The binder covers the edge and face of a β-sheet, along with part of a neighboring helix, on an HMA domain-containing protein from Eubacteriales. A strand of this 70-residue minibinder pairs with the sheet's edge, while one of its helices lies across the face. All structures and binding effects here are inferred by computation, not observed.

Target sequence: MTTPGHAIGEVILMSHASAYFNLEKVDGKHNVKVLQKDLNTLPGVMSVSVNSHSGSLAVDYDTTGVTHAQIQRKIEGLGFSIDSFSIDQLTE

Starting binder: SLSDWYFYANKDVAKDLKRIAREEGLSPSEFAAEARRRMPGFYRRLRRIFGLTDEQILEFFENYDFDDDD

Predicted starting complex, target first:
């Protein structure tokens, strides 16, 4: 059994990641909009998903355009506290 | 559940996918492949975490307003 061509799909996926954050006190529609709009101004950020009940935040991004650390600093700069985080590298 | 989430996306990419969903007559599987190609992280979230079918992903992009500040 051979798997030629596998590398092309893997290279494409390696440039994308999703960062998942659990935030303290994301209450109200205003805070949701602030997170979404300000994070989406970072180069490389493609989408932002927020659960205002749980404080869950997911940021999908191009790793060649922005880093996880830049995303985290933006969140903290907006005044949100990060309880925990994880990264899904879209390589699998 | 999906209803507890608010989504925002890059306006150019989201606008293109919404137009494709509404106007190009793709089957749900054809559209899902295009959404995966253009927005792989968001597609994976819809698929894996929210458990949407191909048809539901198509309907989501047809109907969701990514750029309105209601």

Every replacement is in the binder, and each variant is built from and compared with the best design so far.

Are Y6->H, F7->I and R36->F together good or bad for binding?

Prediction: Bad, by a wide margin. On the binder's strand, H6 keeps the backbone pairing with target V50 but loses tyrosine's packing on target V32 and the backbone hydrogen bond to target Q36. I7 only grazes target S49, where phenylalanine rested. In the second helix, F36 brushes target L13. Thinner strand packing may contribute, but the replacements cannot be separated.

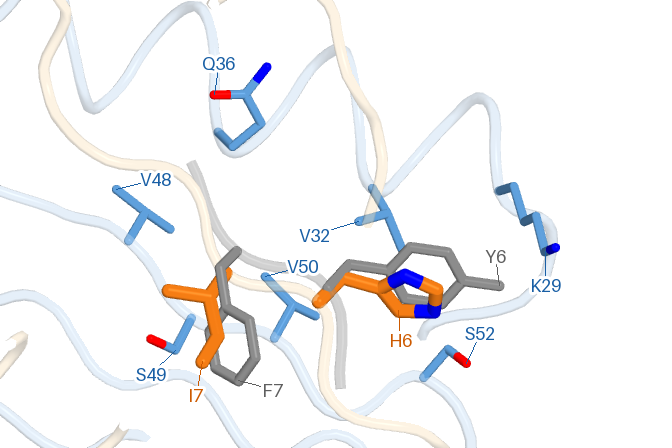
Y6->H and F7->I near target V32, Q36, S49 and V50, with old side chains gray, new ones orange and target residues blue. In every panel, a dashed line is a polar contact in that particular model; the text follows the consensus of the predictions, so the two can differ.

Do D16->E, M39->F and L58->R hurt or help binding?

Prediction: They hurt greatly, and the binder finds no reliable placement. Its helix residues D16 and L58 had no lasting target contact, and M39, in a loop, only skimmed target M46 and S47. Such sparse contacts do not explain the loss.

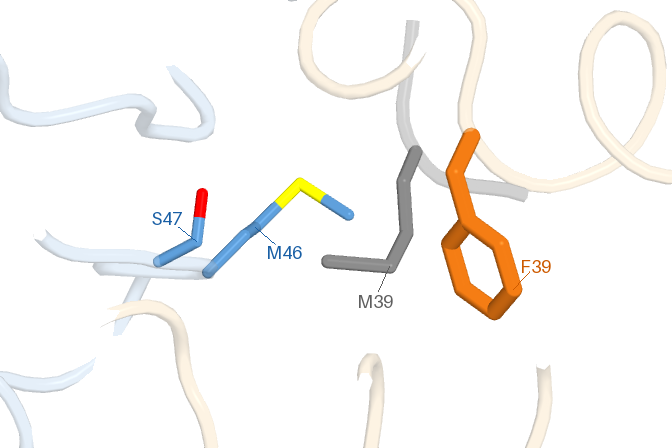
M39->F near target M46 and S47, with the variant laid onto the earlier design's pose.

Does M39->F alone raise, lower or preserve binding?

Prediction: It lowers it sharply, again leaving the pose uncertain. This replacement is enough to upset the starting design, perhaps because a rigid ring fits beside target M46 and S47 less easily than flexible methionine in this setting.

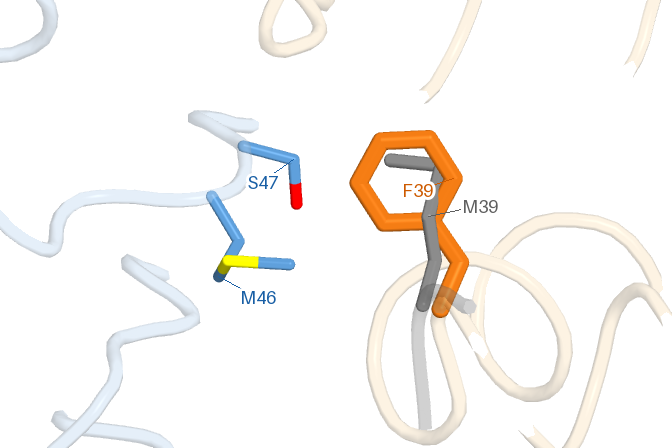
M39->F beside target M46 and S47.

Could you tell me whether the variant with A9->E, D16->E and R47->H loses or gains affinity?

Prediction: It loses a great deal, with no dependable pose. Of the original residues, only A9 on the binder's strand engaged the target, through a backbone hydrogen bond to N40. A long, charged side chain might fit poorly there, though either helix replacement could also be responsible.

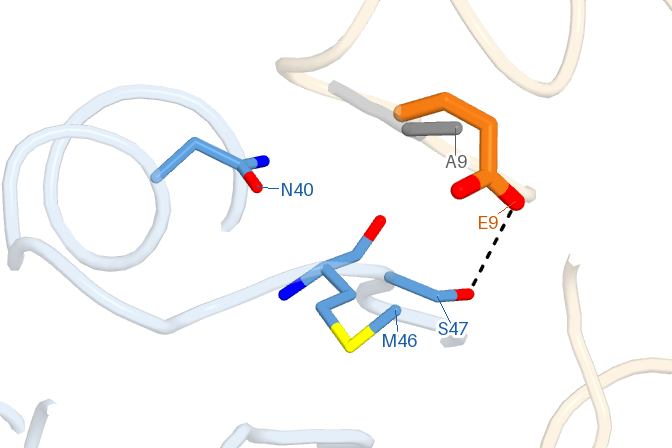
A9->E near target N40, M46 and S47.

Is R36->Y good or bad for binding?

Prediction: Very bad, and the binder's placement becomes uncertain. Its R36 had no persistent target contact, so lost contacts offer no explanation. Both aromatic residues tried at this helix position appear in much weaker variants, but only tyrosine is tested alone.

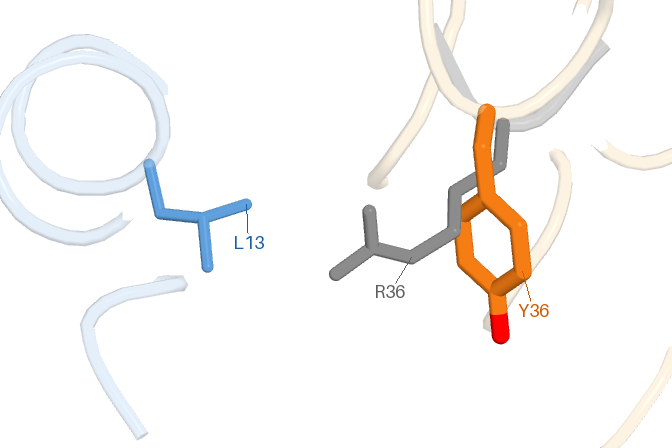
R36->Y near target L13, with the variant laid onto the earlier design's pose.

Does A9->P hurt or help binding?

Prediction: It helps, and this becomes the best design so far. Proline has no backbone NH to donate, and it only brushes target N40, M46 and S47. The binder's Y8 takes over alanine's backbone hydrogen bond to target N40, while its N10 gains hydrogen bonds to the backbone of target N40 and V45. Binder Y6 loses its bond to target Q36, and binder R44 its packing on target L90. Proline may stiffen the strand's end in a shape that suits its neighbors.

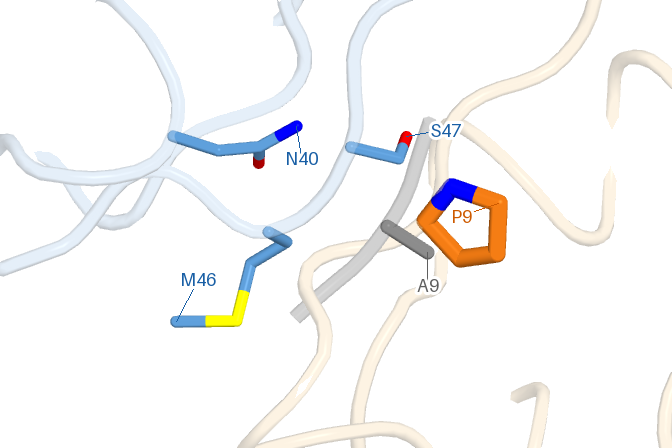
A9->P beside target N40, M46 and S47.

Do W5->F, A21->L and I57->L raise, lower or preserve binding?

Prediction: They lower it. On the binder's strand, W5 spread over target S49, V50, N51 and S56, whereas the smaller F5 reaches only S49. The pose shifts, and binder N10 loses its bond to the backbone of target N40. Neither helix position holds a target contact before or after, making the smaller ring a likely but unproven cause.

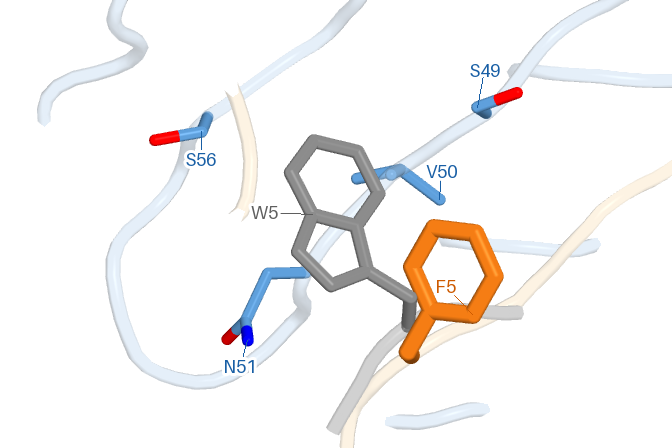
W5->F near target S49, V50, N51 and S56.

Would the D68->E variant lose or gain affinity?

Prediction: Neither, to any clear degree, so it is not kept. In the binder's tail, D68 formed a salt bridge with target K37, while E68 merely grazes target K33. A salt bridge from binder R36 to target E92 also disappears, suggesting that neither charge pair is essential.

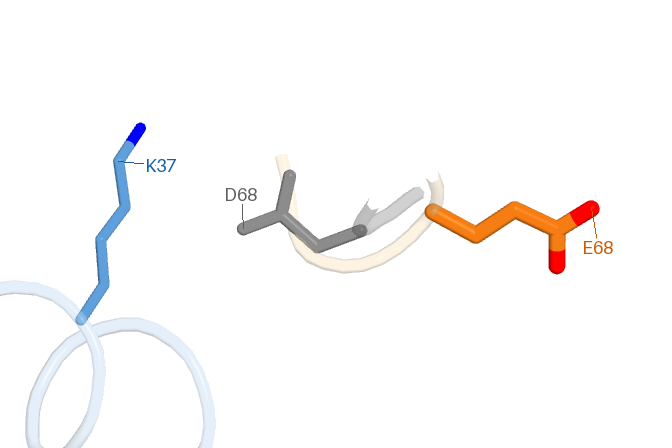
D68->E near target K37.

Is D16->E on its own good or bad for binding?

Prediction: Neither good nor bad, and the binder retains D16. Both acids sit in its first helix without a stable target contact, so the extra length has little to act on.

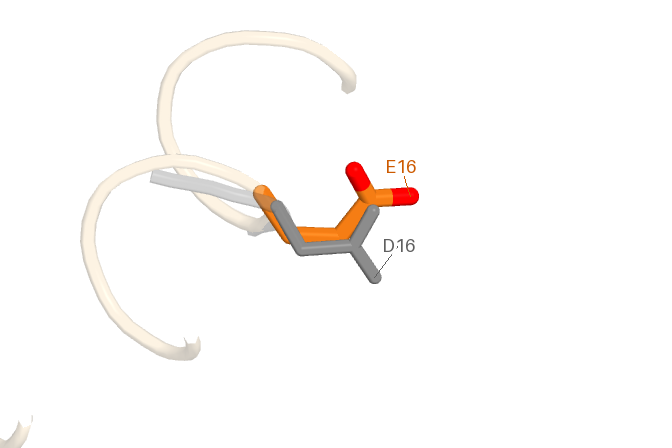
D16->E, with no target residue close enough to be drawn.

Do Y8->H, N10->Y and D68->W hurt or help binding?

Prediction: They hurt badly. H8 preserves the strand's backbone pairing with target V48 and a hydrogen bond to target N40, but loses tyrosine's packing on target V32 and V48. In the next loop, Y10 lacks asparagine's bond to the backbone of target N40. W68 trades the tail's salt bridge for packing on target K29, V32, K33 and Q36. That new surface apparently cannot offset the losses, although no single replacement can be blamed.

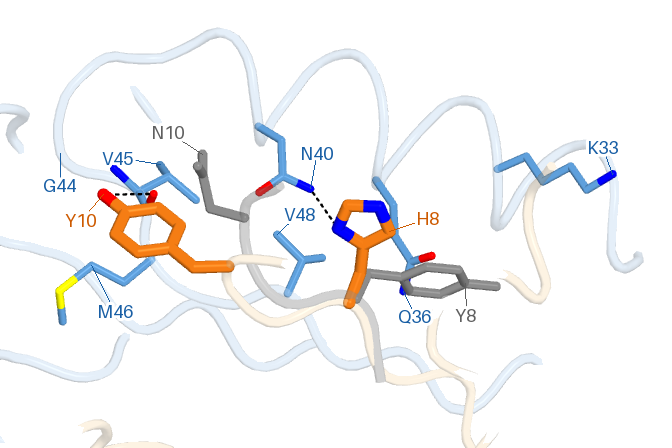
Y8->H and N10->Y near target Q36, N40, V45, M46 and V48.

Does D69->E raise, lower or preserve binding?

Prediction: It roughly preserves it, and the replacement is not carried forward. Binder D69 only skimmed target K33, and E69 adds a backbone hydrogen bond to it. A contact from a presumably mobile tail may be worth little.

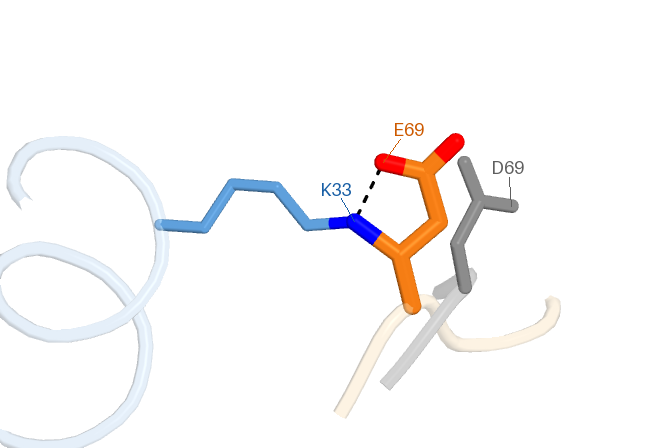
D69->E near target K33.

Can you tell me whether the F42->Y variant loses or gains affinity?

Prediction: It loses heavily. In the binder's third helix, both residues pack on target S47 and make a backbone hydrogen bond to target D60. Elsewhere, binder V13 comes away from target M46. The added hydroxyl may disturb the fit in this design, but the unchanged local contacts leave the large effect unexplained.

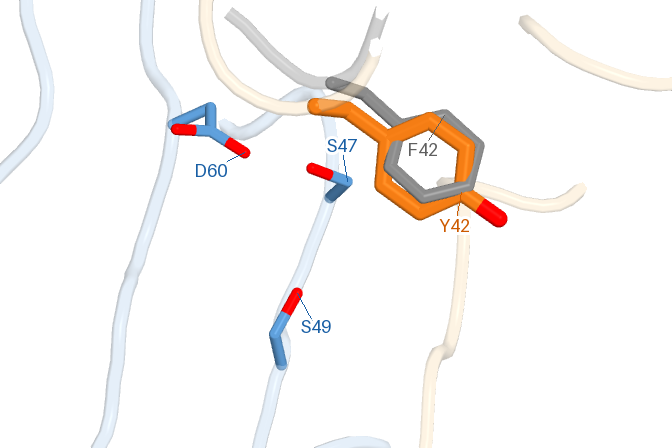
F42->Y near target S47, S49 and D60.

Is F42->M good or bad for binding?

Prediction: Bad, though less so than tyrosine. Methionine also keeps the contacts with target S47 and D60. Binder V13 again leaves target M46, and binder R36 loses its salt bridge to target E92. In this design, phenylalanine may help position other parts of the binder.

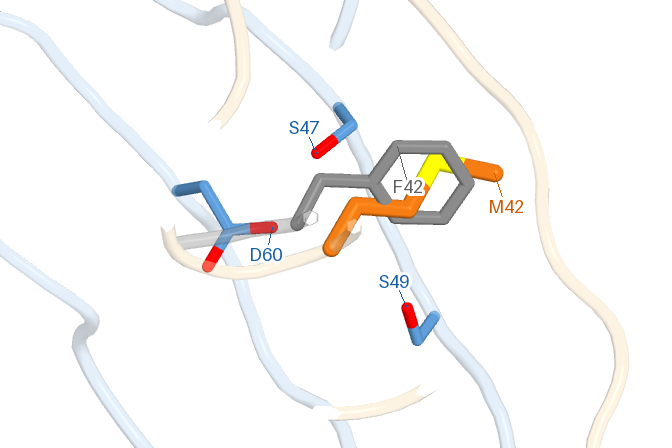
F42->M near target S47, S49 and D60.

Do M39->F, T53->S and L58->R hurt or help binding?

Prediction: They help, and all three join P9 in the best design so far. F39 packs on target M46 and S47, where methionine only grazed M46. Positions 53 and 58 still make no lasting target contact. Binder F7 moves from target S49 to S47, binder F42 loosens from S47, and binder R44 regains target L90.

The ring's packing is a plausible benefit, but it is not isolated here, and M39->F was predicted to be very harmful in the starting design. P9 or the accompanying replacements may let it fit.

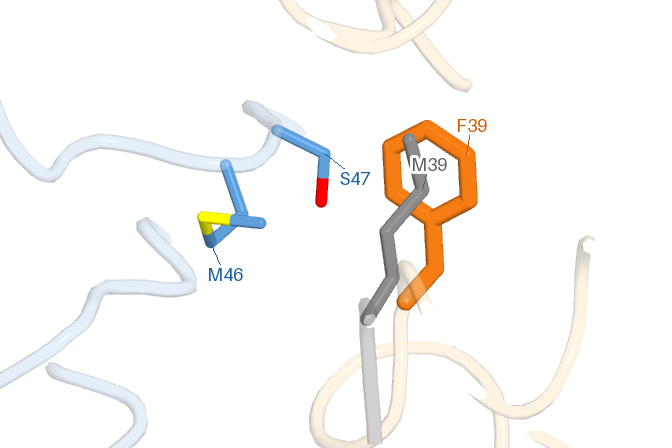
M39->F with target M46 and S47.

Do W5->T, N10->Q and P40->M raise, lower or preserve binding?

Prediction: They lower it steeply. T5 exchanges tryptophan's broad packing for a hydrogen bond to target N51. The longer Q10 stays paired with target M46 but loses asparagine's bonds to the backbone of target N40 and V45. In the third helix, M40 leaves target H16, lies against target D88, Q89 and L90, and makes a backbone hydrogen bond to target D60. Binder R45 and I49 also lose contacts with target Y20. Any of the replacements could contribute.

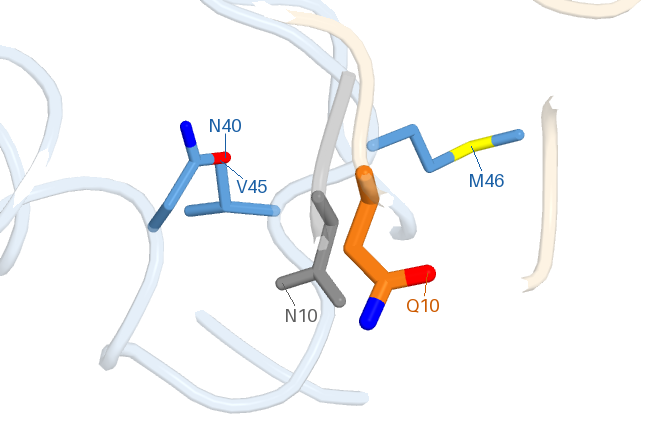
N10->Q near target N40, V45 and M46.

With F39 now in the binder, does the F42->Y variant lose or gain affinity?

Prediction: Neither, so F42 stays. Both rings only brush target S47, S49 and D60, while binder Y8 shifts its packing from target K33 and V48 to V32. Position 42's looser contact may explain why a previously costly hydroxyl is tolerated.

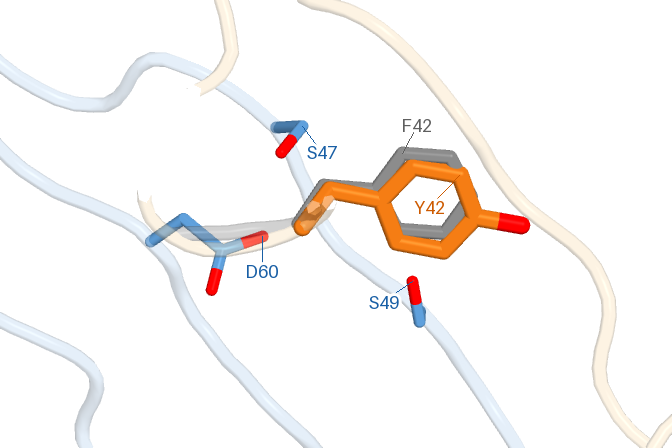
F42->Y beside target S47, S49 and D60.

The best design overall carries A9->P, M39->F, T53->S and L58->R. It is predicted to bind far better than the starting binder, with a confidently modelled interface.

Final binder: SLSDWYFYPNKDVAKDLKRIAREEGLSPSEFAAEARRRFPGFYRRLRRIFGLSDEQIREFFENYDFDDDD

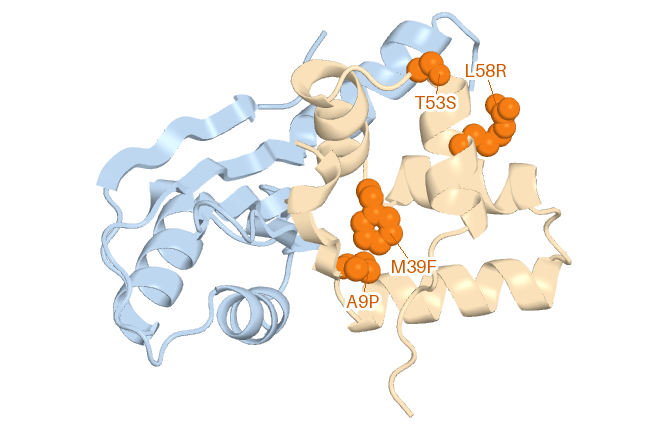
The whole final complex, with the target pale blue, the binder pale orange and side chains that differ from the start as orange spheres.

The predictions favor a binder strand that pairs with the backbone of target M46, V48 and V50 and carries large aromatic side chains. Binder W5 covers target S49, V50, N51 and S56, and binder Y8 lies between the sheet and target K33 and Q36. They also favor proline at binder position 9, followed by a short amide, N10, that reaches the backbone of target N40 and V45. Target M46 takes hydrophobic packing from binder V13 and, in the final setting, F39.

Across the sheet's face, the favored design puts binder P40 against target H16 and L90, and binder I49 on target Y20. Binder R44 and R45 offer positive charge to target D88 and D60, respectively, though neither arginine is varied.

The predictions argue against shrinking the strand's aromatics or enlarging N10, both tested only in combination, and against an aromatic at binder position 36. Swapping acids in the tail offers little. Choices at binder positions 39 and 42 depend on the surrounding sequence, so their computed effects need rechecking whenever it changes.